A lone tyrosine sits on a strand of the target, at a site otherwise built from helices and loops. The target is a class IV adenylate cyclase from a Calditrichota bacterium, possibly a single domain of it, and the binder is a 79-residue minibinder. All structures and effects on binding described here are computed, not measured.

Target: MGLNIEIKARCKNHKTIEEVMQKMNFPFEGSEVQTDTFFNVPHGRLKVREYNNKTAVLIPYIRPDVKTPRASDYVLLDIKEPNQTIDILESMFGIRLVVEKNRKIYHYDNIRVHLDSIEELGTFIELEGVVTKSDQREETLQKVELLMELFEIKDNDIVLNAYVDLIEKMKLDK

Starting binder: GKKGRFSYTPSSRDLSAELPNMISEMFSRGDSPESVLAEVERRVDSATLYTISDDRYFVEFRLGGKHYQLLFKADEDAV

This is the structural model for those sequences.
């Protein structure tokens, strides 16, 4: 089980942030389309993530709703049969919502920087610190906080909810 | 233009404040980024300085086998 430190924020300045990362030679992993199919579960979150409609993973996880960077419990389970898996899970739980995002991925040490665009919601930045040993947690948190300062992420921009929750909230407000 | 006082955010708490305070003082008195980098290079194994904006600098360096990062930012003027 991996323990990640994560923060998400609304971000209207992807281009400026991208220019900073390029100037500082942050490695660029690439761009991808992620399609997340969320299922109705009684606790936590369960989704199937498809990458560019080719490969997929099953992701059960717990995400605390706090504005500060915190650990998140994730498991990434490779799926050989994503369509069949989605069909079975739909029969078991029902589909909550499908979220499609365009994501650019940069790296800073053990931190992934995600520049996300979601048609329904707009643009966001996510910082995800990958912690493989418990003694790395404090250092990783400090690096996440350094990047929040570098990218001028404001407290008012921090988003506690997952994208799926935000889209559902929008639909209810209609 | 004229820069005010600078504060910093480190990537690691195990770095003593001596070098970061010196860099803050140099930026605060208006030293050029080139002069700051030259002085840092005299005290560490290797260093790189990035000018992020007019009042924000990112300094990274290796010292004693470790890699450190500092973000320096001018404080907002009190008026």
């Amino acid at each position: 089980m991996g323990l990640n430190i994560e923060i998400k924020a609304r971000c209207k300045n992807h281009k400026t942030i991208e220019e900073v990362m390029q100037k500082m030679n942050f490695p660029f992993e690439g761009s991808e389309v992620q399609t997340d199919t969320f299922f109705n579960v009684p606790h936590g979150r369960l989704k199937v993530r498809e990458y560019n409609n080719k490969t997929a993973v099953l992701i059960p996880y717990i995400r605390p709703d706090v504005k500060t960077p915190r650990a998140s419990d994730y498991v990434l389970l490779d799926i050989k049969e994503p369509n069949q898996t989605i069909d079975i899970l739909e029969s078991m739980f029902g589909i909550r919502l499908v979220v499609e995002k365009n994501r650019k991925i940069y790296h800073y040490d053990n931190i992934r920087v995600h520049l996300d665009s979601i048609e329904e919601l707009g643009t966001f930045i996510e910082l995800e610190g990958v912690v493989t040993k418990s003694d790395q947690r404090e250092e990783t948190l400090q690096k996440v906080e350094l990047l929040m300062e570098l990218f001028e992420i404001k407290d008012n921009d921090i988003v506690l909810n997952a994208y799926v929750d935000l889209i559902e909230k929008m639909k209810l407000d209609k | 233009g004229k820069k005010g006082r600078f504060s910093y955010t480190p990537s690691s708490r195990d770095l003593s404040a001596e070098l970061p305070n010196m860099i803050s003082e140099m930026f605060s008195r208006g030293d050029s980024p080139e002069s700051v980098l030259a002085e840092v290079e005299r005290r560490v194994d290797s260093a790189t300085l990035y000018t992020i904006s007019d009042d924000r600098y990112f300094v990274e360096f290796r010292l004693g086998g470790k890699h450190y990062q500092l973000l320096f930012k001018a404080d907002e003027d009190a008026v």

At the start, binder T9, Y50, I52, F58 and L71 cover a nonpolar patch formed by target V20, M24, L146 and L150. Binder R56 and K73 form salt bridges with target E152 and E149, binder R13 lies against target Q142, and binder Q69 rests on the tyrosine, target Y108. Each mutant is built on the best design so far, called the template, and compared with it. Edits always refer to the binder.

What does S11→Y do in a binder loop? Predicted affinity is about the same. The serine only grazes target E139, Q142, K143 and L146, and the tyrosine grazes Q142 alone, while binder T9 loses its contact with L146. The ring apparently finds nothing to rest on, and the template stays.

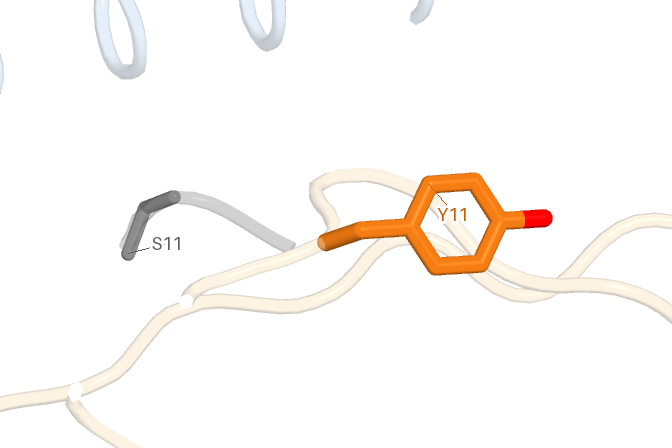
S11→Y, with the old side chain gray and the new one orange; target residues, blue in these close-ups, are too distant to appear here. These views use one predicted model apiece and draw its polar contacts as dashes; the text counts only contacts that most of the models share.

How does the binder respond to F58→Y and L71→K, on adjacent strands? The mutant is predicted to bind far more weakly, and it has no reliable docked structure. In the template, F58 touches target M24, L146 and L150, and L71 touches target E149 and L150. Burying a hydroxyl or a charge against this patch could be costly, but the two effects cannot be separated. Neither edit is kept.

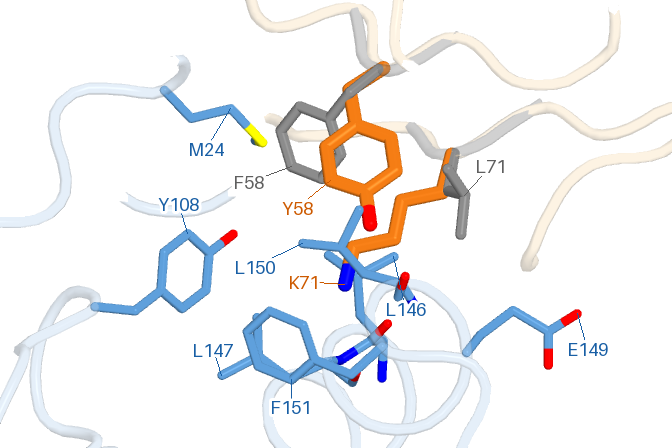
F58→Y and L71→K laid onto the template's pose, near target M24, Y108, L146, E149 and L150.

What about R13→M in the loop, together with F58→M? The two designs come out about level in the prediction. M13 still lies against target Q142, though the arginine's backbone hydrogen bond is gone. M58 reaches the same target residues as the phenylalanine: M24, L146 and L150. This suggests that a nonpolar chain can stand in for the ring, at least in this pairing. The template is unchanged.

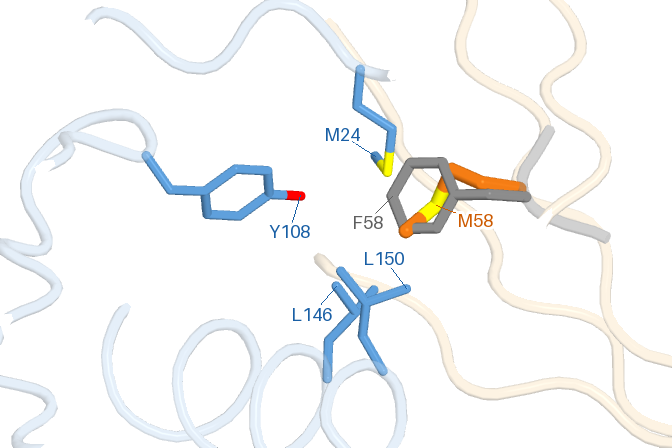
F58→M beside target M24, Y108, L146 and L150.

Does S11→Q make a difference? Predicted binding hardly moves. Like tyrosine, glutamine brushes only target Q142, where serine also skims E139, K143 and L146. Its amide finds no steady partner, and the edit is set aside.

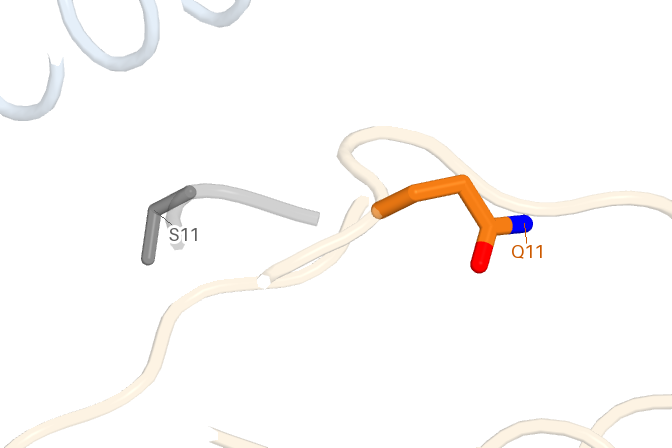
S11→Q, with the old binder laid onto the new pose and no target residue near enough to draw.

What follows from Q69→G and L71→G on one strand? This mutant falls far behind in the prediction, with no trustworthy placement on the target. The edits remove the side chains that cover target Y108, E149 and L150. Glycine also tends to destabilize strands, so lost contact and a looser sheet are both plausible causes, and neither edit can be singled out. The template stands.

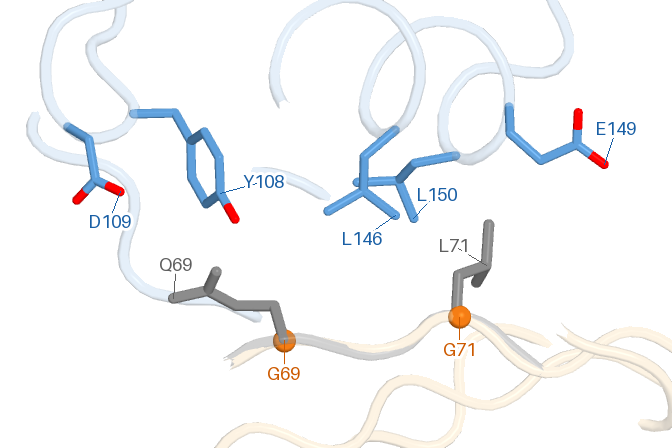
Q69→G and L71→G laid onto the template's pose, near target Y108, L146, E149 and L150.

How does S11→N fare? Predicted affinity is higher, and this mutant becomes the template. The asparagine itself makes only light contacts, adding target Y108 to those the serine grazes. The larger changes are next door: the backbone of binder P10 and residue R13 gain hydrogen bonds to target Q142, and binder T9 reaches target E149, although binder F58 lets go of target L150. A short amide may settle the loop against the helix in a way that the longer glutamine and tyrosine do not.

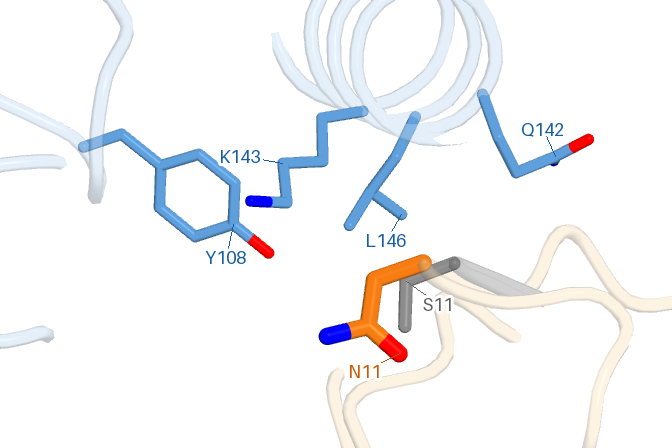
S11→N among target Y108, Q142, K143 and L146.

What is the effect of T51→W, on the strand that passes target K23? The mutant is predicted to bind more weakly. Both residues hydrogen-bond to K23 through the backbone, so the large ring adds no contact, while binder I52 and R56 stop pressing against target L150. Tryptophan may shift the sheet away from the patch. The template keeps T51.

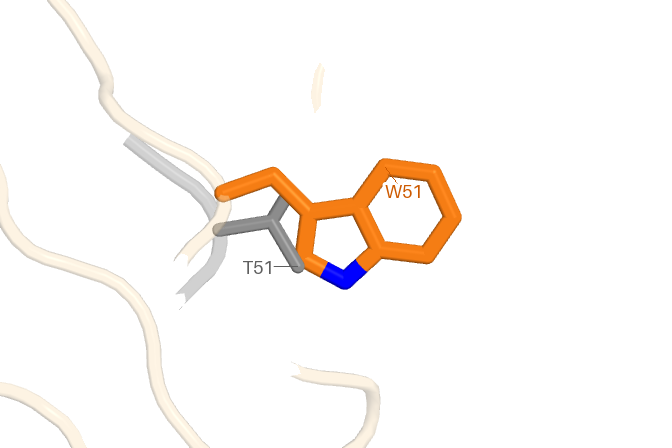
T51→W, with no target residue close enough to be shown.

Where do P10→H and F58→L lead? Predicted affinity is much lower, and no dependable complex emerges. In the template, the P10 backbone bonds to target Q142, and F58 covers target M24 and L146. Losing proline's rigidity could disturb the adjoining loop, or leucine could fit poorly, but this pair cannot tell us which. Both edits are dropped.

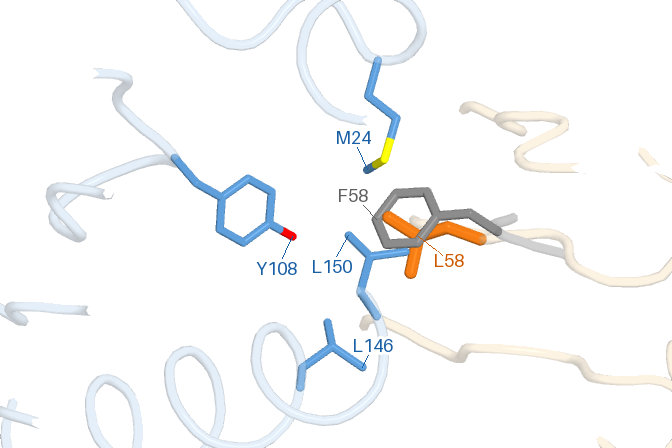
F58→L near target M24, Y108, L146 and L150.

What happens with L70→D, on the strand between binder Q69 and L71? It is far inferior by the computed score and is not kept. Either side chain makes only glancing contact with target L146. Yet binder T9 loses target L146 and E149, and binder P10 loses its bond to target Q142, even as binder F58 regains target L150. Side chains alternate sides along a strand, so L70 probably faces the binder's own core, where a charge could distort the binding surface.

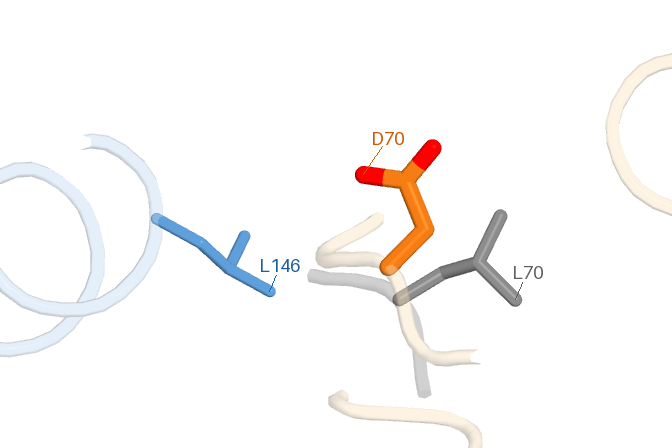
L70→D next to target L146.

How does Q69→T compare? The prediction puts it far behind, so the template stays. Glutamine here both hydrogen-bonds to target Y108 and lies against it, whereas threonine retains only the bond. Binder P10 and R13 also lose hydrogen bonds to target Q142. A hydrogen bond to the tyrosine seems insufficient without the close fit around it.

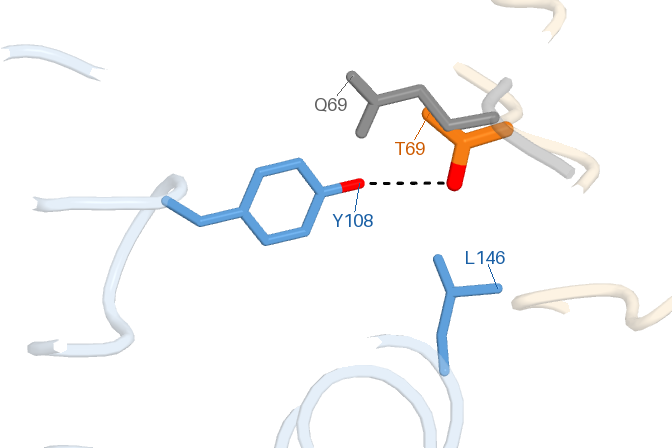
Q69→T beside target Y108 and L146.

And Q69→D, at the same position? This mutant comes out ahead in the prediction and takes over as the template. Aspartate preserves both the hydrogen bond and the snug contact with target Y108, and binder N11 now bonds to Y108 as well. A carboxylate is a good acceptor for a tyrosine hydroxyl, and its short reach may leave room for the asparagine. Since threonine is also short, size alone is unlikely to be the explanation.

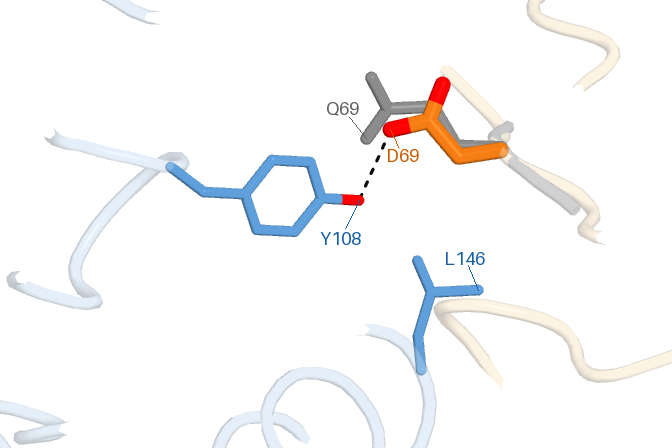
Q69→D with target Y108 and L146.

What comes of combining D45→E and F58→V, on separate strands? The mutant is predicted to bind more tightly, and both edits enter the template. Position 45 has no lasting contact with the target before or after. Valine holds on to target M24 but gives up the phenylalanine's contact with L146, and binder K66 gains a salt bridge to target E139. A smaller residue that suits a strand might let the sheet sit differently, but neither edit is tested alone, so the credit cannot be assigned.

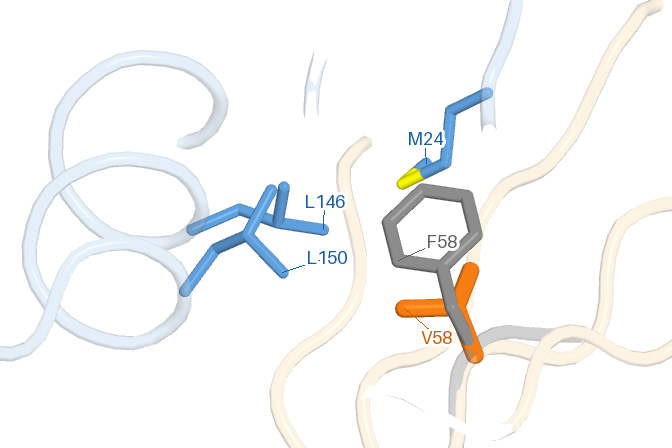
F58→V facing target M24, L146 and L150.

What does S12→K change in the loop? Predicted affinity is essentially unchanged. Lysine, like serine, merely skims target E139 and Q142, and the salt bridge from binder K66 to E139 disappears. A positive charge near a glutamate does not guarantee an ion pair, and that bridge may itself contribute little. The template keeps S12.

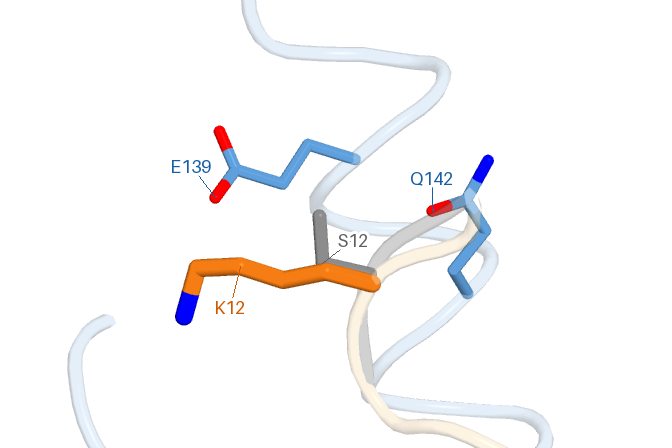
S12→K near target E139 and Q142.

What is the result of N11→R? Predicted affinity is far lower, and the edit is discarded. The asparagine's hydrogen bond to target Y108 goes, leaving an arginine that just brushes target Q142. Binder T9 loses target L146, and binder R13 loses both its close contact with Q142 and a salt bridge to target E145. New contacts from binder P10 to Q142 and L146, and from binder I52 to target M24, apparently do not compensate. Long side chains at position 11 consistently miss the tyrosine, which probably costs more now that there is a bond to lose.

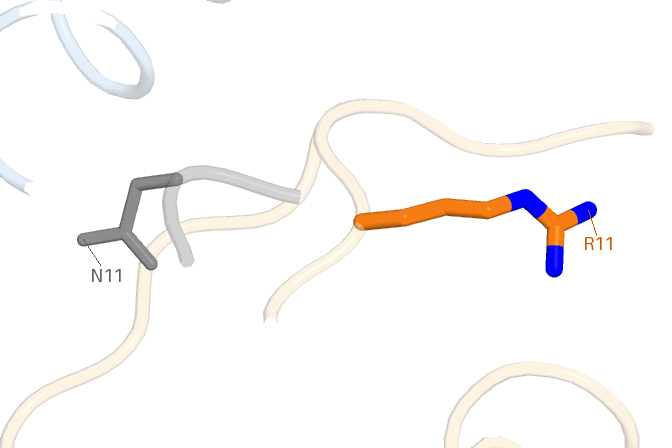
N11→R, with the old binder laid onto the new pose and no target residue within drawing range.

How does I52→N turn out? The mutant is predicted to bind much more weakly, and its position on the target is uncertain. In the template, isoleucine sits against target V20 and L150. Asparagine is similar in size, but those hydrocarbon side chains offer its amide no hydrogen bonds, which likely explains the loss. The template keeps I52.

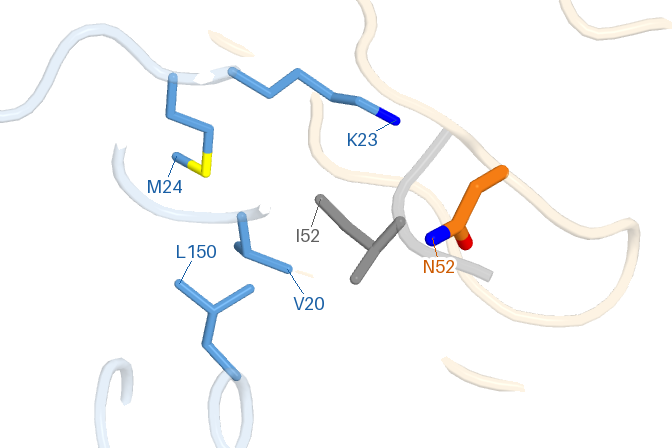
I52→N laid onto the template's pose, near target V20, K23, M24 and L150.

The best design overall carries S11→N, D45→E, F58→V and Q69→D. It comes out far ahead of the start in the prediction, with a confidently modelled interface.

Final binder: GKKGRFSYTPNSRDLSAELPNMISEMFSRGDSPESVLAEVERRVESATLYTISDDRYVVEFRLGGKHYDLLFKADEDAV

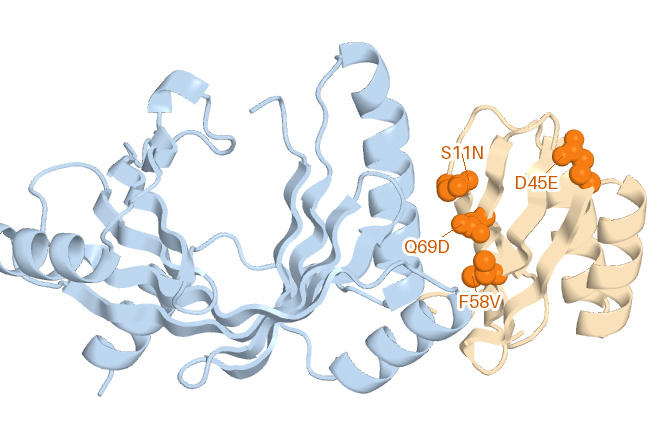
The final complex, with the target pale blue, the binder pale orange and the side chains that differ from the start as orange spheres.

The predictions favor nonpolar cover for target V20, M24, L146 and L150, supplied by binder I52, V58 and L71 with help from T9 and Y50. Position 58 need not be aromatic, although its variants all appear alongside other edits. At target Y108, they favor short polar side chains that both fit and hydrogen-bond, namely binder N11 and D69, with binder P10 and R13 bonding to target Q142 nearby. Around the rim, binder R13, R56, K66 and K73 pair with target E145, E152, E139 and E149, respectively, though the value of each bridge is not isolated.

The predictions argue against a polar residue at binder position 52, a charge at 70, tryptophan at 51, threonine at 69, arginine at 11, and glycines at both 69 and 71. This target appears to want a well-supported sheet, nonpolar over its helical patch and compact and polar at its tyrosine.